The target is a putative mannose-1-phosphate guanylyltransferase, possibly just one domain of it, and the starting design is an 86-residue minibinder with a short strand followed by four helices. The model cannot place it on the target with any certainty. Every structure here is computed, and every gain or loss in binding is a model's assessment of a predicted interface, with nothing measured.

Target sequence: MGVKDLVVVETKDAVLVAHKDKVQQVKNIVAQLKKNNRTEYLQHREIFRPWGSHDTIAEGPRFQVKHVIVLPGHITAKQIHYHRTEHWIVVSGTAKVHLEDKTYLVSENESTYIPVGVPHAIENPGKIPLEIIEVRSGVYLEEDDVIRVPSSGVGY

Starting design: GRGFYLSKKLRAKVKDPDKFEDAMEDILEAAFDAYEELEKNGASEEEIEAAYDIYLEAAADVVDEYVDNPDDAEMFKKIIRIILGR

Backbone model:
């Protein structure tokens, strides 16, 4: 194990060595650059729908994280995405997941995976608000990567 | 760009949510920068995963500092693990 104040990852061809002070210095520089742009990105992003709401809580080039609330007895529109996968983590309540031609329940503190190109929807069969964290992964996360499956529902 | 922002409901679960968001954004960006550099240098999947473990641990420490409720803390840690690809 290395010297105090040093974090080391051993590799065959590269050493990822991060002295705690150097890592903090890099973080400080990056944080300063982000603060110069942050006032433009502090706006409220929560979007309300008849079935509930969704809010973007993090994003980057290959991921987007959303906080989703589905009201009791409601269901989101069934959608297909061709360039991303999704993970759904149930925070509160019970989700009835519609995935292609099957349905199943996902309990509090459990998660489920939504593959690319599969029709999916989230239903709250319960009596309390369903709270889900949705993590999107992929190389193309633009909002136009959505195909709605006809079901007369309101889109996401 | 964009950073790490919490919804209104999730902000209520965190002490000093602005600082929490800043710290998480910094850690996630540092992690992705490290991954990109390792990939450029031909690092193995095991080596890249080990690097992500370092940043996952740093993020988990931040979660434990800012989130008192253990169920909420576990939720945040699950989110971060998925974002980092673990």
């Amino acid at each position: 194990m290395g010297v105090k104040d040093l974090v080391v990852v051993e590799t065959k061809d590269a050493v990822l060595v991060a002295h705690k002070d150097k890592v903090q210095q890099v973080k400080n520089i990056v944080a300063q650059l982000k603060k110069n742009n942050r006032t433009e990105y502090l706006q409220h992003r929560e979007i309300f729908r008849p079935w509930g709401s969704h809010d973007t809580i993090a994003e980057g080039p290959r991921f987007q994280v959303k906080h989703v609330i589905v009201l009791p007895g409601h269901i989101t529109a069934k959608q297909i995405h061709y360039h991303r996968t999704e993970h759904w983590i149930v925070v509160s309540g019970t989700a009835k997941v519609h995935l292609e031609d099957k349905t199943y329940l996902v309990s509090e503190n459990e998660s489920t995976y939504i593959p690319v190109g599969v029709p999916h929807a989230i239903e709250n069969p319960g009596k309390i608000p369903l709270e889900i964290i949705e993590v999107r992964s992929g190389v193309y996360l633009e909002e136009d990567d959505v195909i709605r499956v006809p079901s007369s529902g309101v889109g996401y | 760009g964009r950073g790490f922002y919490l919804s209104k409901k999730l902000r209520a679960k965190v002490k000093d949510p602005d600082k929490f968001e800043d710290a998480m954004e910094d850690i996630l960006e540092a992690a992705f920068d490290a991954y990109e550099e390792l990939e450029k240098n031909g690092a193995s999947e095991e080596e890249i995963e080990a690097a992500y473990d370092i940043y996952l641990e740093a993020a988990a420490d931040v979660v434990d500092e800012y989130v008192d409720n253990p169920d909420d803390a576990e939720m945040f840690k699950k989110i971060i693990r998925i974002i980092l690809g673990r």

Each round changes the binder and compares it with the reference, the best design up to that point.

## Round 1: positions 5 and 83

Glutamate in place of Tyr5, with leucine in place of Ile83, is predicted to impair binding. The first puts a charge on the binder's strand, and the second reshapes a hydrophobic side chain in helix 4. Neither design docks reliably, so contacts cannot explain the loss.

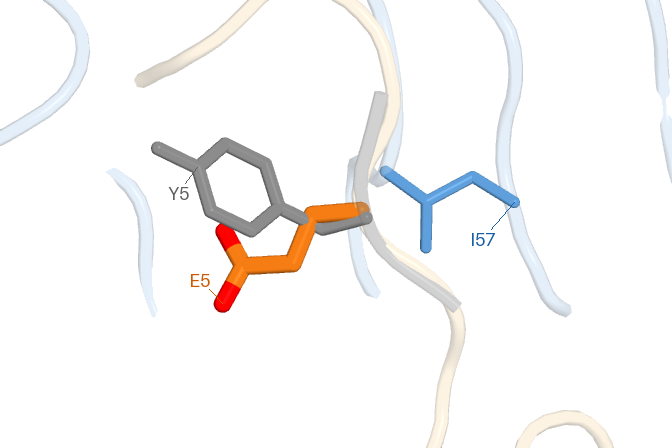
Glutamate in place of Tyr5 near target Ile57, with the old binder overlaid on the new pose; in the close-ups, old side chains are gray, new ones orange and target residues blue. These views use one predicted model apiece and draw its polar contacts as dashes; the text follows the consensus of the predictions, so the two can differ.

## Round 2: positions 22 and 47

With tryptophan in place of Asp22 in helix 2 and threonine in place of Glu47 in helix 3, predicted binding is impaired. The binder gives up two acidic groups, but its placement remains uncertain and neither change can be singled out.

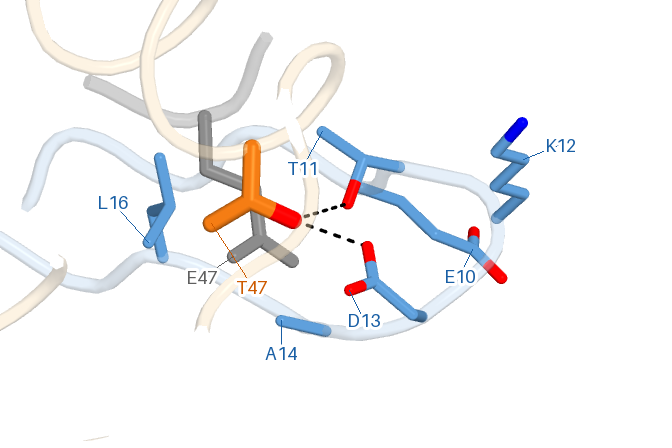
Threonine in place of Glu47, with target Glu10, Thr11 and Lys12.

## Round 3: position 79

Histidine in place of Ile79 is predicted to impair binding. There is still no dependable pose, though the result suggests that this spot on helix 4 prefers an aliphatic side chain to a polar ring.

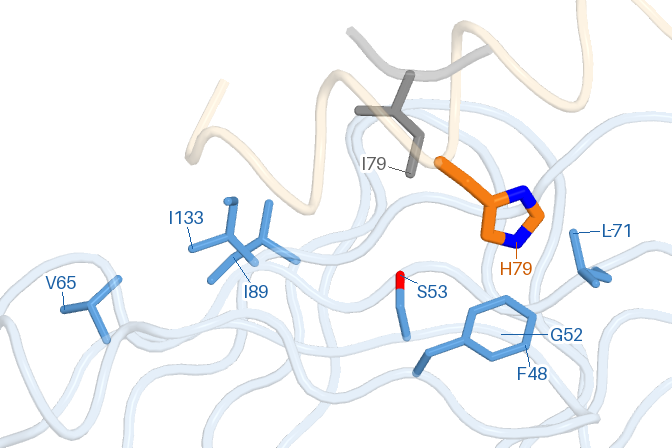
Histidine in place of Ile79, with target Val65, Ile89 and Ile133.

## Round 4: positions 4 and 79

Methionine in place of Phe4 and proline in place of Ile79 together impair predicted binding. Proline lacks the amide hydrogen that a helix needs and could distort helix 4. That is only an inference, since the strand changes too and the docking is unresolved.

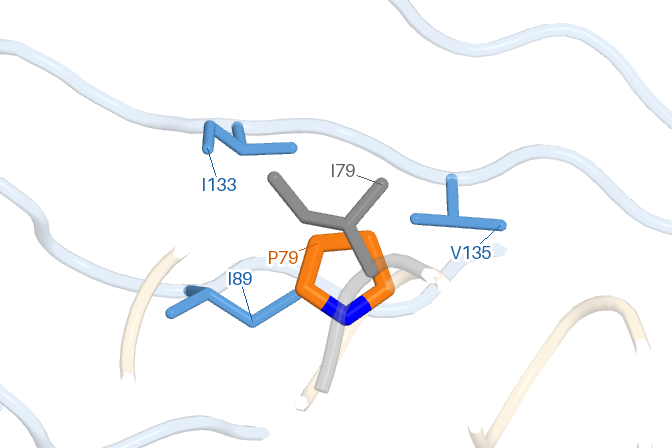
Proline in place of Ile79 near target Ile89, Ile133 and Val135, with the old binder overlaid on the new pose.

## Round 5: positions 5 and 25

Glutamate in place of Tyr5 returns, now with tyrosine in place of Glu25, and is predicted to impair binding. Both designs carrying Glu5 have lost ground, but each has a second change and neither has a trustworthy pose. The starting design remains the reference.

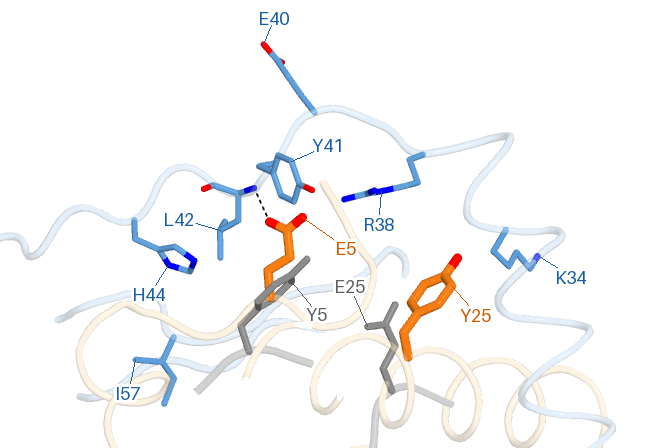
Glutamate in place of Tyr5 and tyrosine in place of Glu25, with target Arg38, Leu42, His44 and Ile57.

## Round 6: positions 74 and 82

Lysine in place of Glu74 and phenylalanine in place of Ile82 are predicted to improve binding greatly. The binder now settles into a defined position. Its Phe82 lies against His87, Ile89, Ser111 and Val135 on the target's strands, a partly hydrophobic patch that a broad aromatic ring can plausibly cover better than isoleucine.

The binder's Lys74 makes no lasting contact here, which makes the ring the likelier contributor, although the two are not tested separately. Both enter the reference.

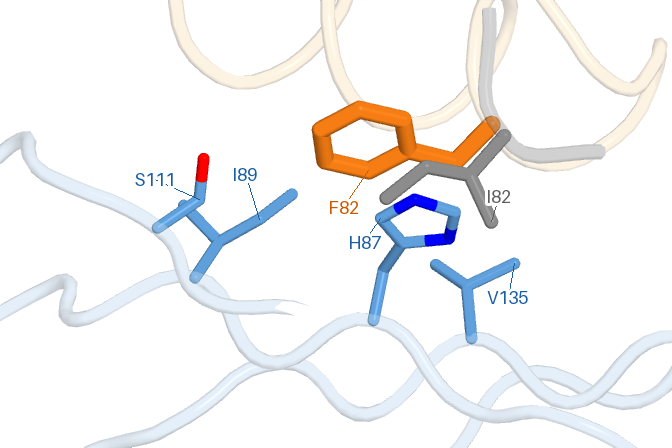
Phenylalanine in place of Ile82, with target His87, Ile89, Ser111 and Val135.

## Round 7: positions 5, 9, 23 and 78

This round puts lysine in place of Tyr5, arginine in place of Lys9, leucine in place of Ala23 and methionine in place of Lys78. The combination is predicted to improve binding.

The pose shifts. The binder's Tyr5 lay across target Leu42, Thr56, Ile57 and Glu59, hydrogen bonding to the last. Its replacement rests on target Leu42 and His44 and keeps the backbone pairing with Ile57. Binder Lys5 and Leu6 gain backbone hydrogen bonds to target His44, and binder Arg2 pairs with the backbone of target Leu42, so the strand appears more thoroughly fastened.

In helix 1, Arg9 preserves the salt bridge to target Glu131 and leans on target His67. The binder's Met78 loses lysine's hydrogen bond to the backbone of target Asn109 but stays on Ile89, a suitable partner for an uncharged chain. Binder Leu23 only grazes target Lys27. All four changes carry forward and share the credit.

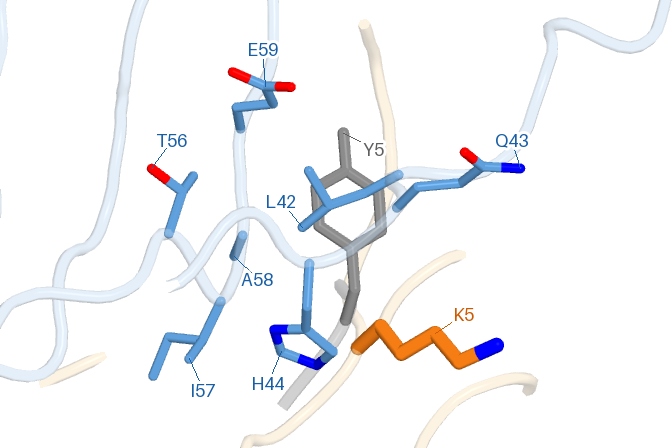
Lysine in place of Tyr5, with target Leu42, His44, Ile57 and Glu59.

## Round 8: position 79

Leucine in place of Ile79, on its own, is predicted to improve binding. Both side chains touch target Val65 and Ile133, but now binder Met75 also meets target Ile133, and binder Met78 reaches target Asn109. Leucine branches farther from the backbone and suits a helix better, which may let helix 4 seat more closely. A need for a well-seated hydrophobic helix would also fit the earlier histidine and proline results. Leu79 joins the reference.

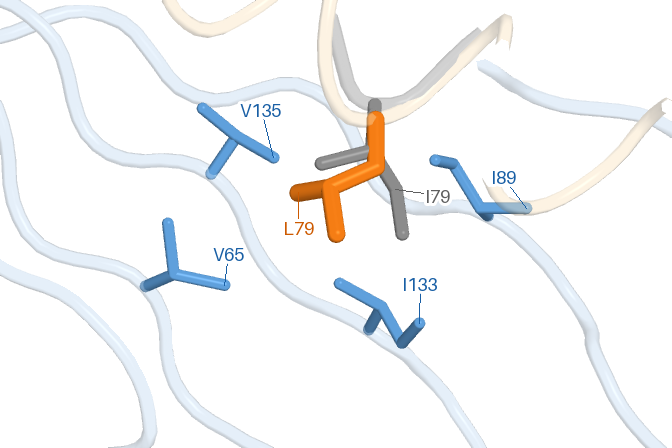
Leucine in place of Ile79, with target Val65, Ile89, Ile133 and Val135.

## Round 9: positions 5, 9, 51 and 62

The changes are tyrosine in place of Lys5, tyrosine in place of Arg9, valine in place of Ala51 and proline in place of Val62. Predicted binding is severely impaired.

The binder moves and its strand slips register. Position 5 pairs with target Glu59 instead of Ile57 and leaves Leu42 and His44, while binder Gly3 loses its own pairing with Glu59. Binder Tyr9 offers target Glu131 only a hydrogen bond where there was a salt bridge. In helix 3, Val51 skims target Val7 where alanine sat against Val9, and Pro62 loses a faint contact with target Lys27 and may bend the helix. Any of these could contribute, and none is kept.

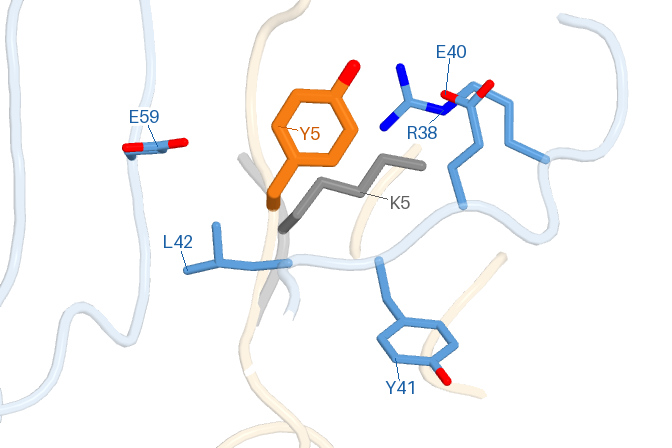
Tyrosine in place of Lys5 near target Tyr41, Leu42 and Glu59, with the old binder overlaid on the new pose.

## Round 10: positions 2 and 29

Isoleucine in place of Arg2, together with arginine in place of Glu29, is predicted to improve binding. The contacts do not explain why. The binder's Arg2 rested on target Pro61, whereas Ile2 just brushes Tyr41, Glu59, Gly60, Pro61 and Phe63. Position 29 trades a salt bridge with target Arg38 for a nearby like charge, and helix 3 loses contacts with target Lys20 and Val26. The pair becomes part of the reference, without showing that either change helps alone.

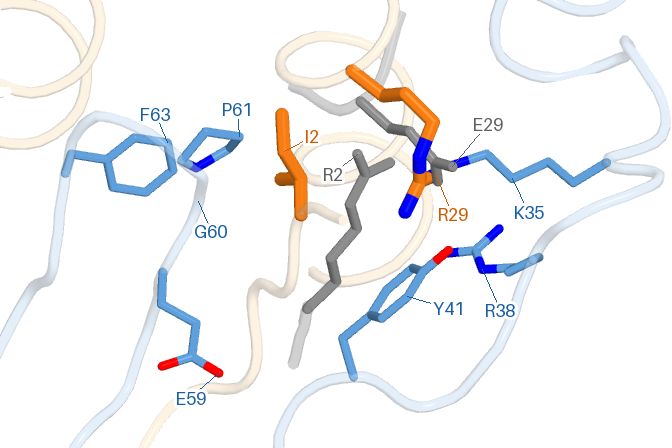
Isoleucine in place of Arg2 and arginine in place of Glu29, with target Arg38, Tyr41, Pro61 and Phe63.

## Round 11: positions 3, 25, 29 and 75

Valine in place of Gly3, isoleucine in place of Glu25, glutamate in place of Arg29 and phenylalanine in place of Met75 are predicted to impair binding heavily.

The binder's Val3 keeps the backbone bond to target Glu59. Its Ile25 cannot form the salt bridge to target Arg38, and the restored Glu29 finds no partner. Binder Phe75 spreads beyond target Ile133 to Ile89 and Val91, but helix 1 loses its packing against target His67 and Ile133. The larger ring may crowd out that helix, though four simultaneous changes leave the cause open.

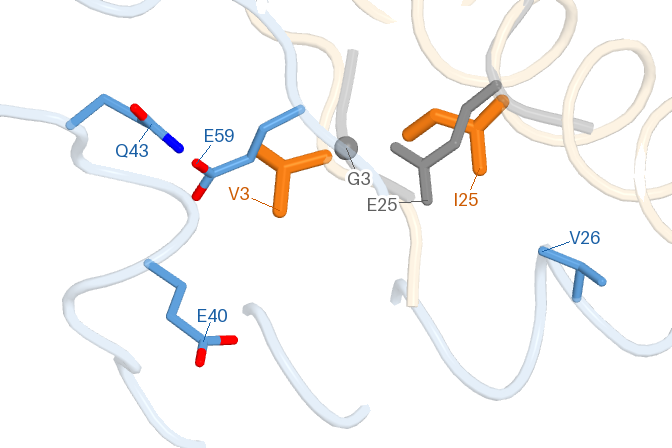
Valine in place of Gly3 and isoleucine in place of Glu25, with target Val26, Glu40, Gln43 and Glu59 and the old binder overlaid on the new pose.

## Round 12: positions 2 and 36

Valine in place of Ile2 and aspartate in place of Glu36 leave predicted binding essentially unchanged. Like isoleucine, Val2 only skims the target around Pro61, and binder position 36 has no steady partner either way. Binder Glu25 and Asp26 lose their salt bridges to target Arg38 at no evident cost. The reference stands.

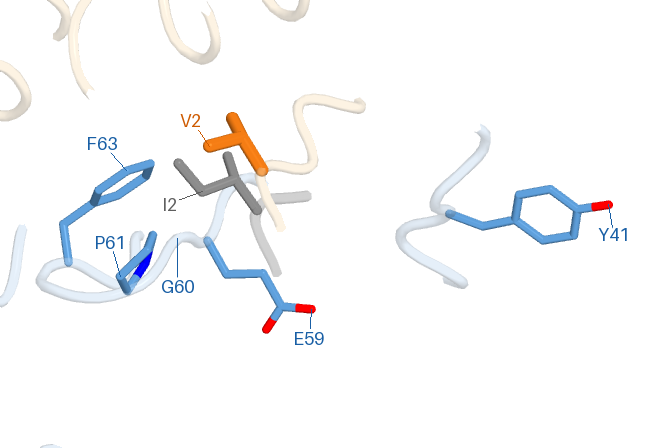
Valine in place of Ile2, with target Tyr41, Glu59, Pro61 and Phe63.

## Round 13: positions 3 and 36

Arginine in place of Gly3, again with aspartate in place of Glu36, makes little difference to predicted binding. In a shifted pose, binder Arg3 keeps the backbone bond to target Glu59 and adds contact with Leu42, while binder Asp36 forms a salt bridge with target Arg62. Position 3 evidently has room for a side chain, but the extra contacts bring no net gain and the changes are set aside.

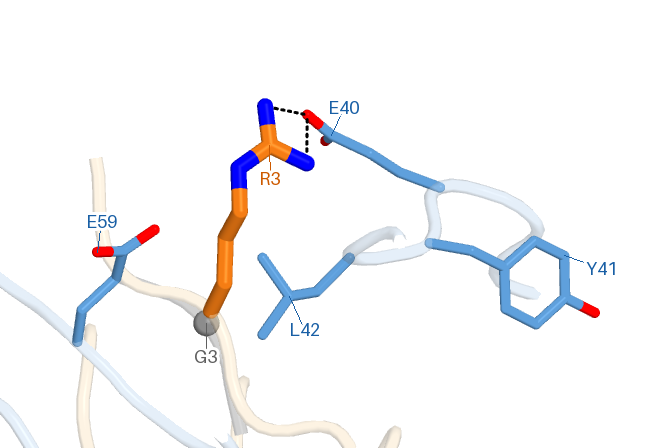
Arginine in place of Gly3, with target Glu40, Tyr41, Leu42 and Glu59.

## Round 14: position 21

Proline in place of Glu21 is predicted to impair binding. Neither residue has a steady contact with the target, so the effect is presumably indirect, through distortion of helix 2. Binder Lys5 and Leu6 lose their backbone hydrogen bonds to target His44, and binder Glu25 parts from target Arg38. New packing between binder Ser7 and target His67 does not compensate.

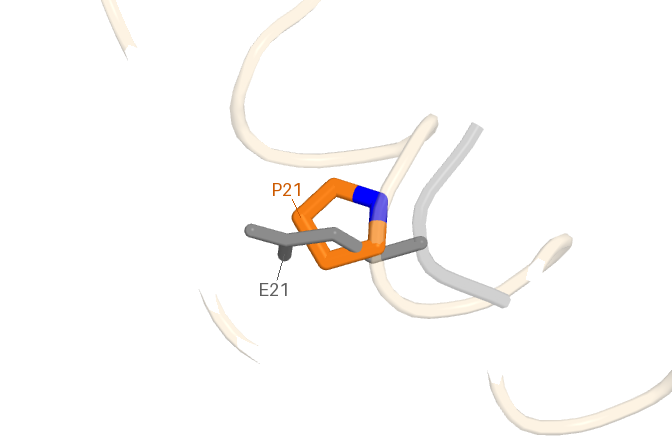
Proline in place of Glu21, with no target residue near enough to draw.

## Round 15: positions 47 and 51

With alanine in place of Glu47 and lysine in place of Ala51, predicted binding stays about level. Neither original residue holds onto the target, and Lys51 gains only a glancing touch on target Val8. The bridge from binder Glu25 to target Arg38 again disappears without apparent harm. The reference is retained.

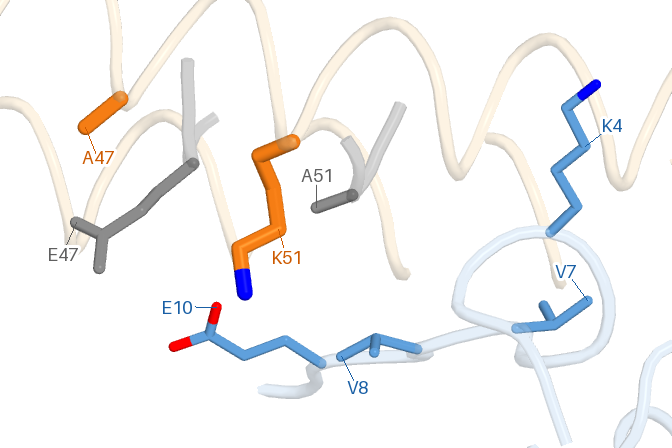
Lysine in place of Ala51 and alanine in place of Glu47, with target Lys4, Val7, Val8 and Glu10.

## Round 16: positions 54 and 69

Valine in place of Ile54 and aspartate in place of Asn69 have no clear effect on predicted binding. The smaller Val54 stays against target Val7 and exchanges Lys20 for Val26, so its hydrophobic role seems preserved. Binder position 69, in a loop, has no steady partner in either design. Neither change is adopted.

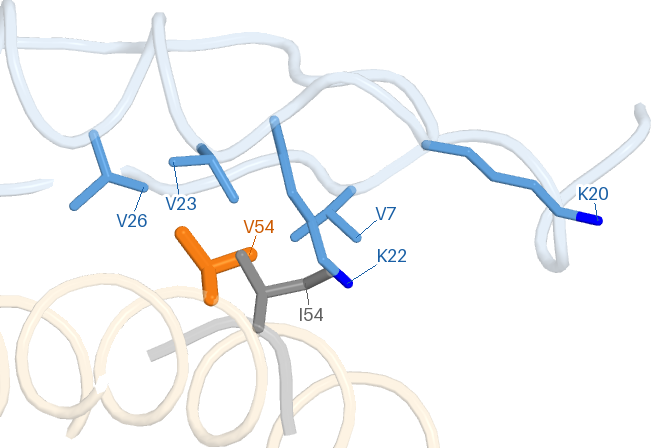
Valine in place of Ile54, with target Val7, Lys20, Val23 and Val26.

## Round 17: positions 10 and 37

Threonine in place of Leu10 and lysine in place of Glu37 are predicted to impair binding drastically. The model can no longer settle on a pose. In the reference, binder Leu10 lies against target His67 and Ile133, while binder Glu37 hardly reaches target Glu10. Swapping a well-packed leucine for a short polar residue is the more plausible cause, but the charge reversal cannot be excluded.

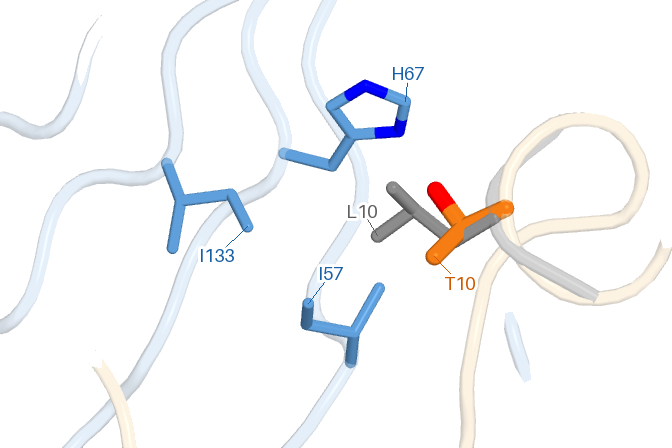
Threonine in place of Leu10 near target Ile57, His67 and Ile133, with the variant overlaid on the earlier design's pose.

## What the target asks of a binder

The best design is the reference from round 10, which accumulates the changes of rounds 6, 7, 8 and 10. Its interface is modelled with confidence, and it is predicted to bind far better than the start.

Final design: GIGFKLSKRLRAKVKDPDKFEDLMEDILRAAFDAYEELEKNGASEEEIEAAYDIYLEAAADVVDEYVDNPDDAKMFKMLIRFILGR

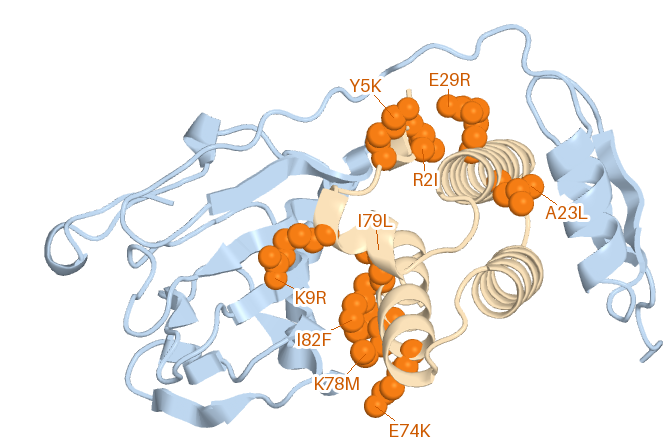
The whole final complex, with the target pale blue, the binder pale orange and side chains that differ from the start as orange spheres.

The predictions favor a hydrophobic helix 4 laid across the target's strands. That means an aromatic ring at binder position 82 against target His87, Ile89, Ser111 and Val135, and leucine at 79 against target Val65, the one gain isolated to a single change. Binder Met75, Met78 and Ile83 complete this face, and Lys74 at its edge forms a salt bridge with target Glu110 in the final model.

They also favor a binder strand whose backbone bonds to target Ile57, Glu59 and His44, with lysine at position 5. Just beyond it, the preferred designs have a positive side chain at 9 for target Glu131 and leucine at 10 for target His67 and Ile133.

Binder positions 2, 36, 47, 51, 54 and 69 tolerate some variation, and the salt bridges from Glu25 and Asp26 to target Arg38 appear dispensable. The predictions argue against proline within the helices and histidine at 79. Less firmly, since these came with other changes, they disfavor glutamate at 5, tyrosine at 9, threonine at 10 and phenylalanine at 75.